The target is an acyltransferase from Bacteroidales, possibly a single domain of the enzyme. The site combines strand residues with neighbouring loops, offering hydrophobic side chains, exposed backbone and several basic residues.

Target sequence: MMCLLIRIAIFSVWGGVKIDNCVTISHGVKILTSGLDTSDYPNKCICKNREHIQAPVHIGEGVWLCAGSMVMPGVTIAPKIIVAAGSVVTKNLDREGWLYAGIPAKPIKSFLK

Starting antibody Fv: VH: EVQLQQSGAELVKPGASVKLSCKASGYTDDVLIIHWVKQRPGQGLEWIGLIIPDDGETYYNEKFKTRATLTVDKSSSTAYMQLSSLTSEDSAVYYCARLGVENLIFYLDVWGTGTTVTVSS VL: QIVLTQSPALMAASPGEKVTITCSVSSSDSVFGVHWYQQKSETSPKPWIYGTSNLASGVPIRFSGSGSGTSYSLTISSLEAEDAATYYCQQIGGNPMTFGGGTKLEIK

Structure prediction before any mutation:
Amino acid sequence: MMCLLIRIAIFSVWGGVKIDNCVTISHGVKILTSGLDTSDYPNKCICKNREHIQAPVHIGEGVWLCAGSMVMPGVTIAPKIIVAAGSVVTKNLDREGWLYAGIPAKPIKSFLK
Amino acid sequence: EVQLQQSGAELVKPGASVKLSCKASGYTDDVLIIHWVKQRPGQGLEWIGLIIPDDGETYYNEKFKTRATLTVDKSSSTAYMQLSSLTSEDSAVYYCARLGVENLIFYLDVWGTGTTVTVSS
Amino acid sequence: QIVLTQSPALMAASPGEKVTITCSVSSSDSVFGVHWYQQKSETSPKPWIYGTSNLASGVPIRFSGSGSGTSYSLTISSLEAEDAATYYCQQIGGNPMTFGGGTKLEIK
Repeated sequence: MMCLLIRIAIFSVWGGVKIDNCVTISHGVKILTSGLDTSDYPNKCICKNREHIQAPVHIGEGVWLCAGSMVMPGVTIAPKIIVAAGSVVTKNLDREGWLYAGIPAKPIKSFLK
Repeated sequence: EVQLQQSGAELVKPGASVKLSCKASGYTDDVLIIHWVKQRPGQGLEWIGLIIPDDGETYYNEKFKTRATLTVDKSSSTAYMQLSSLTSEDSAVYYCARLGVENLIFYLDVWGTGTTVTVSS
Repeated sequence: QIVLTQSPALMAASPGEKVTITCSVSSSDSVFGVHWYQQKSETSPKPWIYGTSNLASGVPIRFSGSGSGTSYSLTISSLEAEDAATYYCQQIGGNPMTFGGGTKLEIK
């Protein structure tokens, strides 16, 4: 087990997950660190060895991934970010201490103040 | 107290385009995220896409990506949806709605009054 | 894409009856709940129940929501005339955002 996941996790051992201190992961969170390389998708049936991309995920200190949220490969989440339940994080989240929500996740408001 | 005021009904011919407006008013500290939803009579609701008025960032449902264009006029706090190459299938009520968050759960919490588009055959 | 199937599509019930409408989700892999919206004739949808079971502001306590996985429901413990409306579910977590086809509830 490469990282601490609360209930249901999909791990790829190929990409890696770095989780900093004080991270909270609620139930049903999915963290994805690899996928099939789609650059050759139309010729997929003729390839014996499919290419995989490995894109590590980094979850910053004090982040809260709320229930059912999903983190896509290669994402870095800055410290103290809250990801609202059911959100899908497709890009880096760089506003420390902010709430992000939606599909795809977007900044909503700062918790600082 | 956020309110979304939508433009009035449109009667248009097949093949034409229509541009619908959604004006946000009222105070909020939150970043505004405007979604667009189509409702055909008796057919339920279908999501079109979203726009963030602050910077014009958009994200589309693939079904609409080639015919729908979401834009914003930041100075008037007005979001727009242009739908091109209209057919009878596009006759519907079109809503704009704000993404809200309550108890760390997001949903469409404020809806506009809707704009009825009728494509005459 | 996640398909939501609401059942029944149309129903009628008498005041005071318990009413349950359902929302089935085609896959639970990316879905962790549903929202419910109420829409009355000639008006915009209103948020009604969010996050499967949380009542939106102003929603009467006779309404409740429950479910998990692929099966969700909205229940009215004792139907009132003002509850006549169409109810839509929306899945949480899937992309694109999708809605059920609606359940039209009429008063006998």

Numbering is sequential along each chain, not by an antibody scheme. All structures and binding outcomes here are computed predictions, and none comes from an assay.

## Mutant 1: heavy-chain V31S

V31S is predicted to make a far poorer binder than the starting design. In CDR-H1, Val31 rests against target Trp98, Pro107 and Ile108 and shares a backbone hydrogen bond with Ile108. Serine yields no reliable bound model, perhaps because it is too small and polar for this hydrophobic patch. Valine stays.

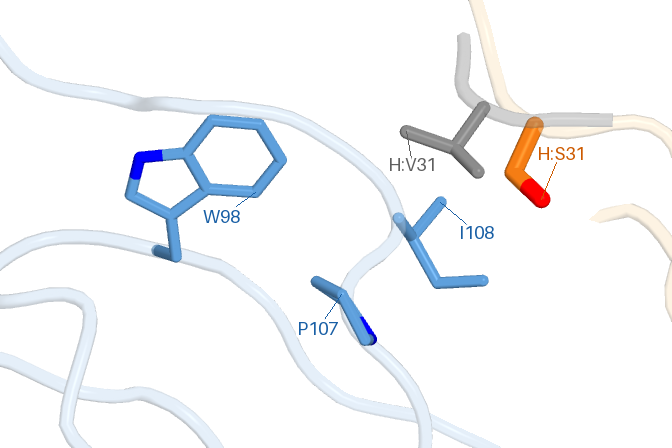
Heavy-chain V31S beside target Trp98, Pro107 and Ile108, with the old side chain gray, the new one orange and the target blue. Throughout, dashed lines are the polar contacts of just the one model drawn; some don't hold up in repeat predictions, and the text doesn't count them.

## Mutant 2: heavy-chain P53L/D54E/F106Y

P53L/D54E/F106Y is predicted to help binding. In CDR-H2, position 53 makes no lasting contact before or after, but the longer Glu54 reaches target Arg95 for a new salt bridge. In CDR-H3, Tyr106 keeps phenylalanine's contacts with target Gly86, Ala101 and Gly102, gives up Ser87 and Ile103, and hydrogen-bonds to the Gly86 backbone. Light-chain Phe32 loses Gly86. Either new polar link could contribute, and all three edits carry forward.

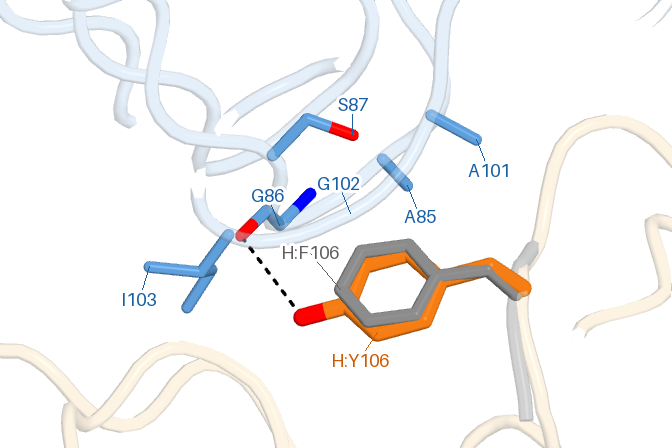
Heavy-chain F106Y among target Gly86, Ser87, Ala101, Gly102 and Ile103.

## Mutant 3: heavy-chain E54D/L104F/Y106F

For this binder, E54D/L104F/Y106F is expected to hinder binding. The two reversions remove the salt bridge to target Arg95 and the hydrogen bond to Gly86. Phe104 keeps leucine's hold on target Trp64, Cys66, Ile82 and Ala85 and adds Phe111, while heavy-chain Val31 loses packing against Ile108 and light-chain Phe32 leaves Ala67. The extra aromatic contact apparently fails to offset the losses, and the edits are dropped.

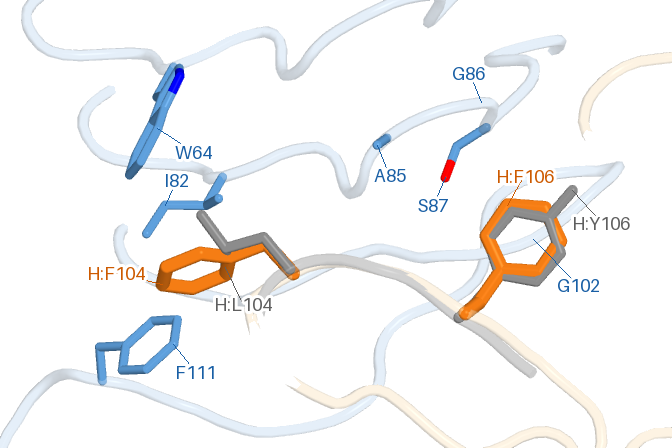
Heavy-chain L104F/Y106F near target Trp64, Ile82, Gly86 and Phe111.

## Mutant 4: heavy-chain V31P

The V31P mutant is predicted to bind less strongly than the running best. Proline still meets target Trp98 but loses both the packing and the backbone hydrogen bond with Ile108. Its missing amide hydrogen and restricted backbone may explain this. Valine stays.

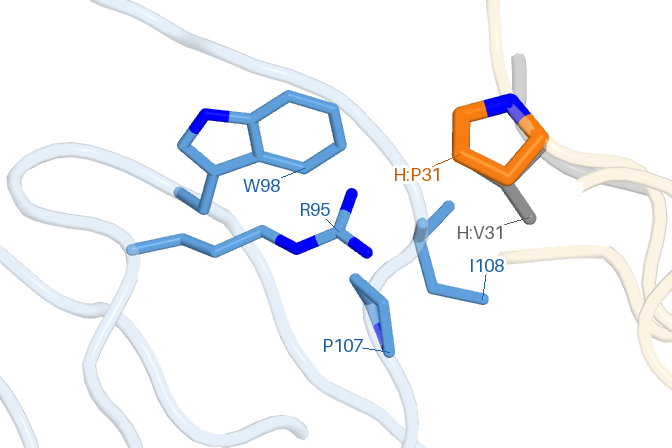
Heavy-chain V31P near target Trp98, Pro107 and Ile108.

## Mutant 5: heavy-chain V101I

Owing to V101I, the complex is predicted to weaken. Val101 in CDR-H3 touches target Leu99 and Ile108, whereas isoleucine reaches only Leu99. A larger side chain making less contact suggests a snug fit, and the edit is dropped.

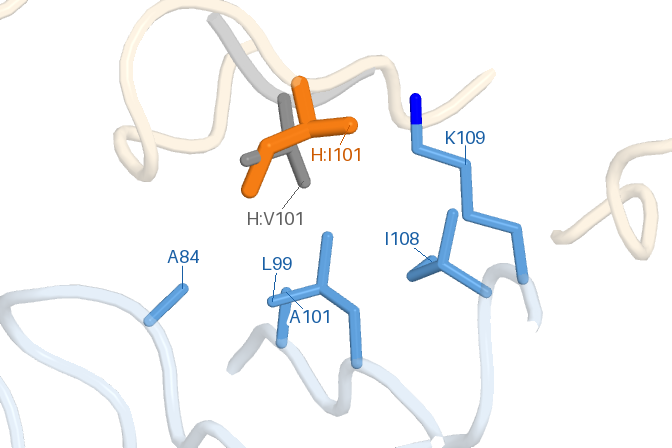
Heavy-chain V101I beside target Leu99 and Ile108.

## Mutant 6: heavy-chain Y106K

Y106K is expected to give a much poorer binder than the running best. Tyr106 lies over target Gly86, Ala101 and Gly102, and with lysine no convincing complex emerges. A flexible, charged chain is probably a poor substitute for a flat ring on these small residues. Tyrosine stays.

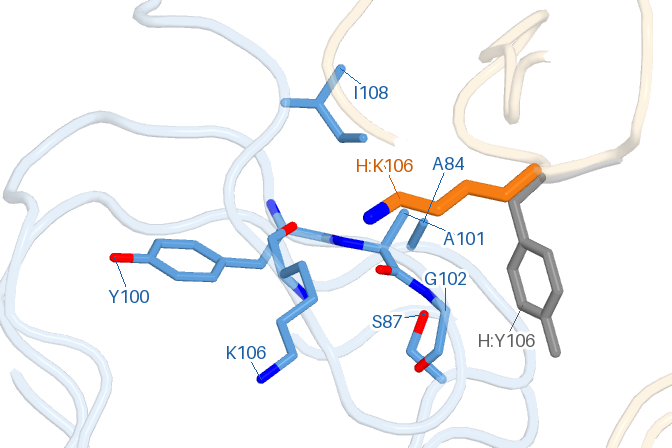
Heavy-chain Y106K, laid onto the earlier design's pose, near target Ser87, Ala101 and Gly102.

## Mutant 7: heavy-chain L99I

L99I is computed to hurt binding severely. Leu99 in CDR-H3 contacts target Ala101, and its isomer leaves the binding mode unresolved. That contact hardly explains so large an effect, though branching nearer the backbone might disturb the loop. Leucine stays.

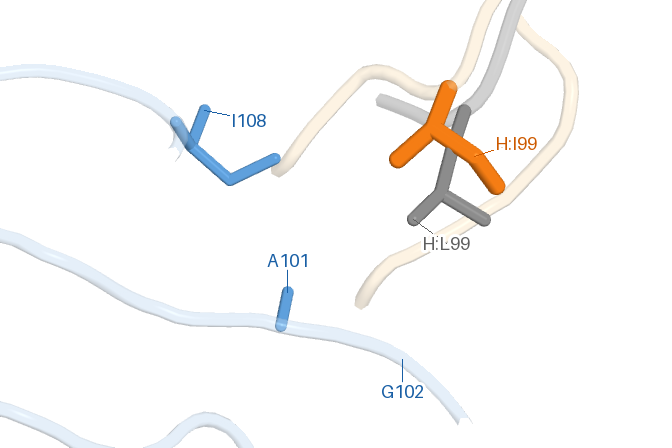
Heavy-chain L99I near target Ala101, Gly102 and Ile108.

## Mutant 8: heavy-chain D29K/V31P/E54D

D29K/V31P/E54D is expected to hinder binding. Position 29 makes no lasting contact with either side chain. Pro31 again loses target Ile108, and the shorter Asp54 only grazes Arg95, with no salt bridge. Light-chain Phe32 regains Gly86. Proline alone already carries a predicted cost, so the other edits' share is unclear. None is kept.

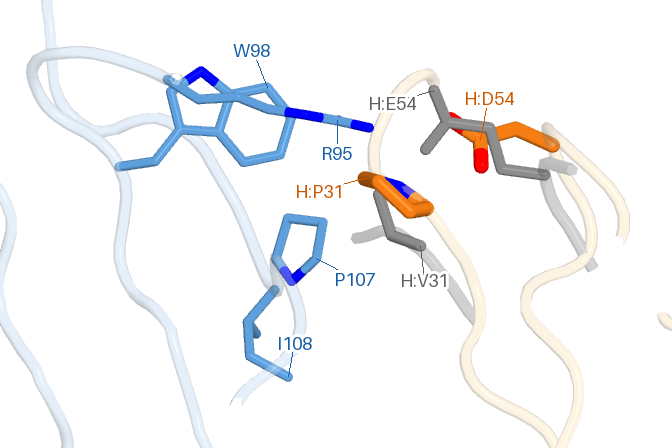
Heavy-chain V31P/E54D near target Arg95, Trp98 and Ile108.

## Mutant 9: heavy-chain D30I/I52N

The D30I/I52N mutant is predicted to bind more strongly. Asp30 rests against target Ile108 and Lys109, which Ile30 merely brushes. Ile52 lies along target Lys106, whereas Asn52 has only a faint contact with Pro107. These lighter contacts do not explain the gain. Both edits join the running best.

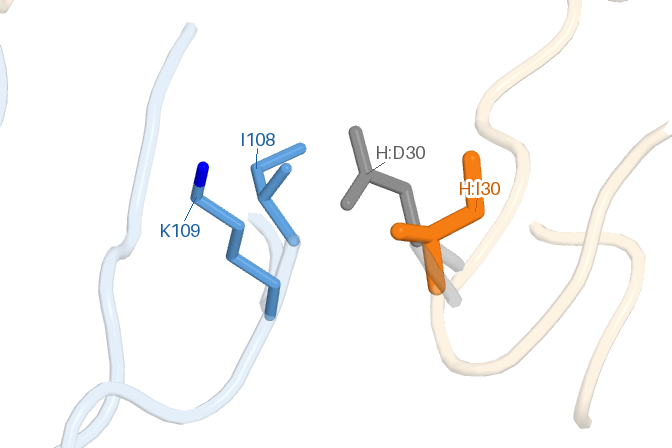
Heavy-chain D30I beside target Ile108 and Lys109.

## Mutant 10: heavy-chain I105Q/Y106L, light-chain G93S

With heavy-chain I105Q/Y106L and light-chain G93S, the complex is predicted to weaken sharply, and no dependable pose is found. Beforehand, Ile105 skims target Ala85, and Gly93 skims target Gly86, Val88 and Ile103. Losing the Tyr106 ring and its hydrogen bond is a plausible cause, but the edits cannot be separated. All are dropped.

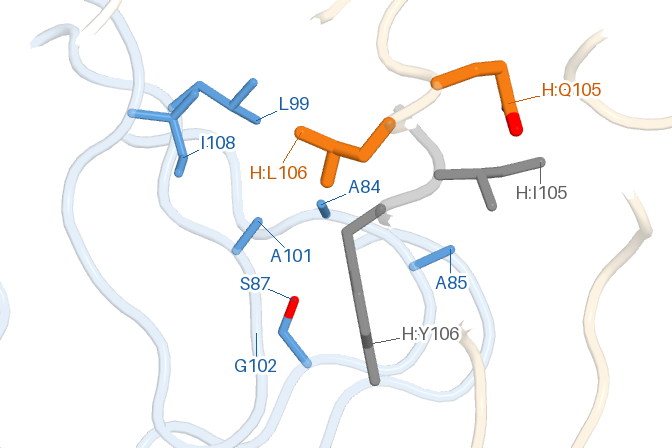
Heavy-chain I105Q/Y106L near target Ala85, Ser87, Ala101 and Gly102.

## Mutant 11: heavy-chain L50F/Y106E

L50F/Y106E is predicted to make a far poorer binder than the running best, with no trustworthy bound structure. Leu50 in CDR-H2 lightly touches target Ile103, Pro104 and Lys106, where phenylalanine may be too bulky. Glu106 would place a charge against uncharged target Ala101 and Gly102. Neither edit is kept.

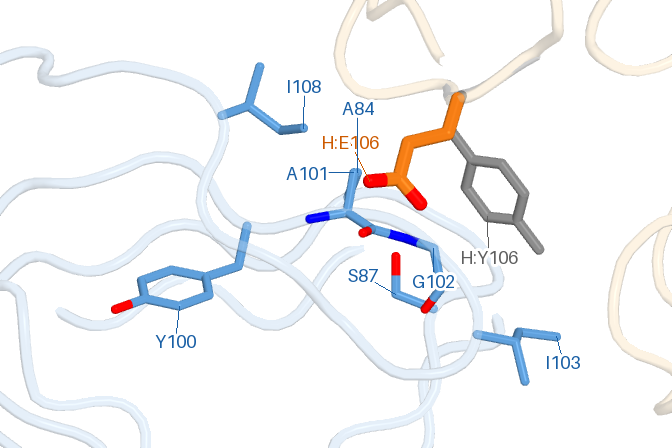
Heavy-chain Y106E, laid onto the earlier design's pose, near target Ser87, Ala101 and Gly102.

## Mutant 12: heavy-chain I30L, light-chain G93Q

Heavy-chain I30L with light-chain G93Q is computed to hurt binding badly, leaving the pose uncertain. Both original residues only brush the target, Ile30 at Ile108 and Lys109, and Gly93 at Gly86, Val88 and Ile103. Glutamine may crowd a spot in CDR-L3 that suits glycine, though neither edit is tested alone. Both are dropped.

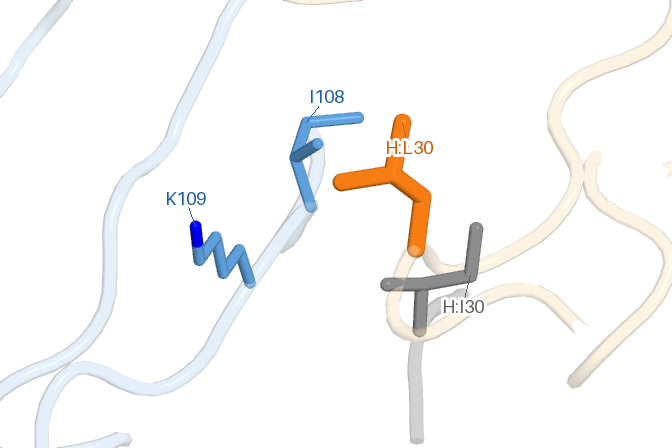
Heavy-chain I30L beside target Ile108 and Lys109.

## Mutant 13: heavy-chain Y59F/Y106D

Y59F/Y106D is expected to hinder binding greatly, and no clear complex forms. Tyr59 sits against target Pro104, and phenylalanine retains its ring. Asp106 puts a short acid where a ring covers target Gly86, Ala101 and Gly102, making it the likelier cause. Both tyrosines stay.

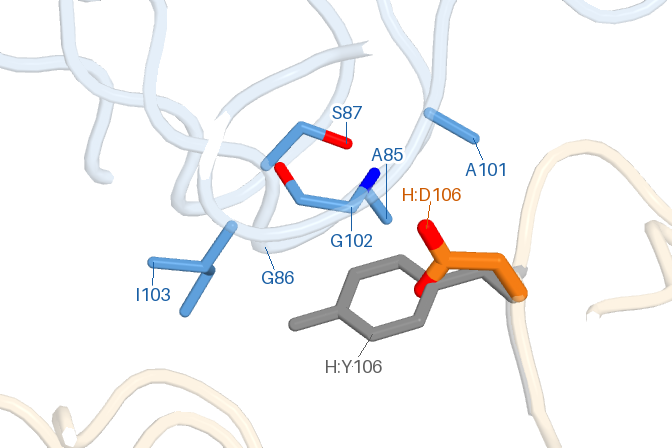
Heavy-chain Y106D, laid onto the earlier design's pose, near target Gly86, Ala101 and Gly102.

## Mutant 14: heavy-chain V31P

The V31P mutant, now carrying Ile30 and Asn52, is expected to bind less strongly than the running best. Proline touches target Trp98 and Pro107 but again lacks valine's packing and backbone hydrogen bond with Ile108. The Pro107 contact seems not to compensate, and valine stays.

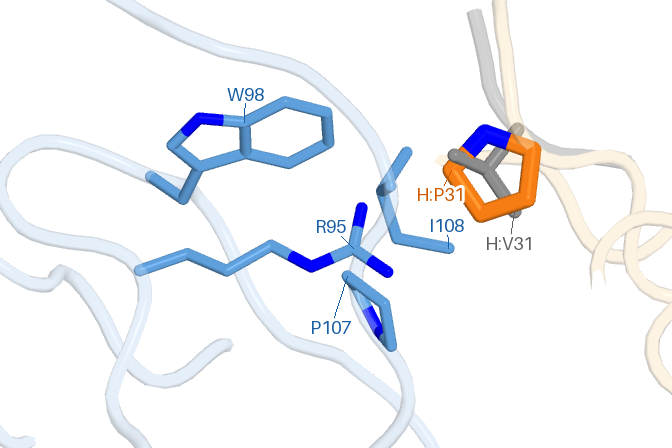
Heavy-chain V31P beside target Trp98, Pro107 and Ile108.

## Mutant 15: heavy-chain I33F/V101M

Owing to I33F/V101M, the modelled complex weakens greatly and has no credible pose. Ile33 lies against target Lys106, and Val101 against target Leu99 and Ile108. Both replacements are larger, so crowding is plausible, in keeping with V101I. Neither is kept.

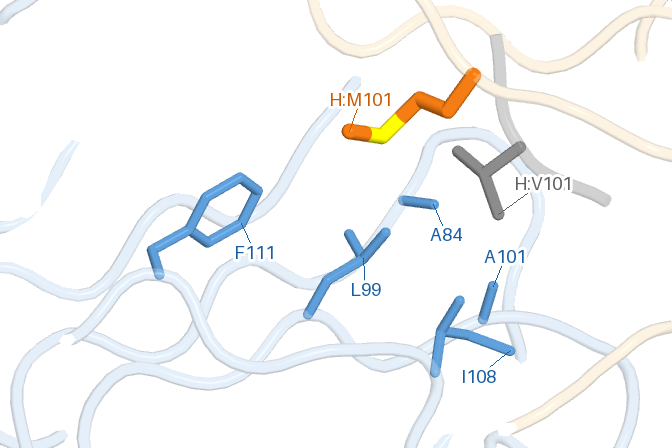
Heavy-chain V101M near target Leu99, Ile108 and Phe111.

## Mutant 16: light-chain F32I

F32I is predicted to give a better binder than the running best. In CDR-L1, Phe32 contacts target Gly68 and Ala85, while isoleucine keeps Ala85 and trades Gly68 for Gly86. The smaller, branched side chain may fit more closely against this loop. The edit is kept.

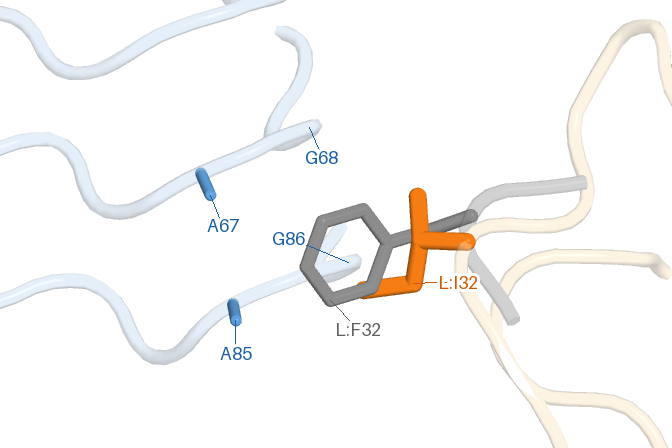
Light-chain F32I near target Gly68, Ala85 and Gly86.

## Final design

The best design overall is mutant 16, with heavy-chain D30I/I52N/P53L/D54E/F106Y and light-chain F32I. It is predicted to bind far better than the starting design, through a confidently modelled interface.

Final sequence: VH: EVQLQQSGAELVKPGASVKLSCKASGYTDIVLIIHWVKQRPGQGLEWIGLINLEDGETYYNEKFKTRATLTVDKSSSTAYMQLSSLTSEDSAVYYCARLGVENLIYYLDVWGTGTTVTVSS VL: QIVLTQSPALMAASPGEKVTITCSVSSSDSVIGVHWYQQKSETSPKPWIYGTSNLASGVPIRFSGSGSGTSYSLTISSLEAEDAATYYCQQIGGNPMTFGGGTKLEIK

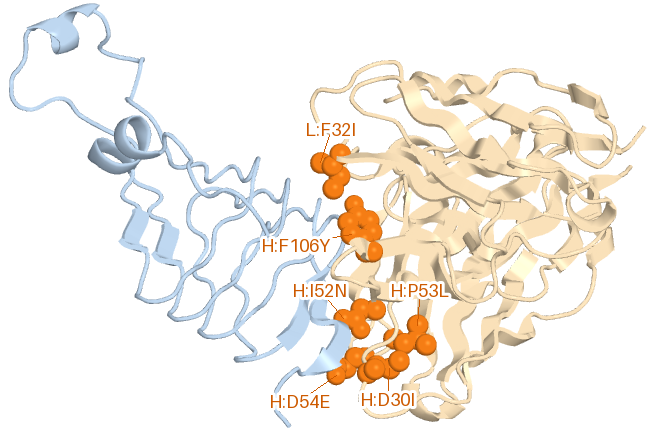
The whole final complex, with the target pale blue, the binder pale orange and side chains that differ from the start as orange spheres.

## What the target wants

The predictions favor closely fitted hydrophobic residues at the strands: heavy-chain Val31 at target Trp98 and Ile108, Val101 at target Leu99 and Ile108, and Leu99 at target Ala101. Heavy-chain Leu104 covers target Trp64, Cys66 and Ile82. Val31 and Leu104 also make backbone hydrogen bonds, to target Ile108 and Ala85 respectively.

Over target Gly86, Ala101 and Gly102, they favor an aromatic ring at heavy-chain 106, with light-chain Ile32 nearby at Ala85 and Gly86. Tyrosine is the ring retained, although its hydrogen bond is not seen in the final model. Long acidic side chains suit the basic residues, with heavy-chain Glu54 pairing with target Arg95 and Glu57 with Lys91 and Lys106.

The predictions argue against serine or proline at heavy-chain 31, isoleucine at 99, anything larger than valine at 101, and non-aromatic residues at 106. Shortening heavy-chain Glu54 or enlarging light-chain Gly93 also looks unfavorable, but those edits appear only in combination with others.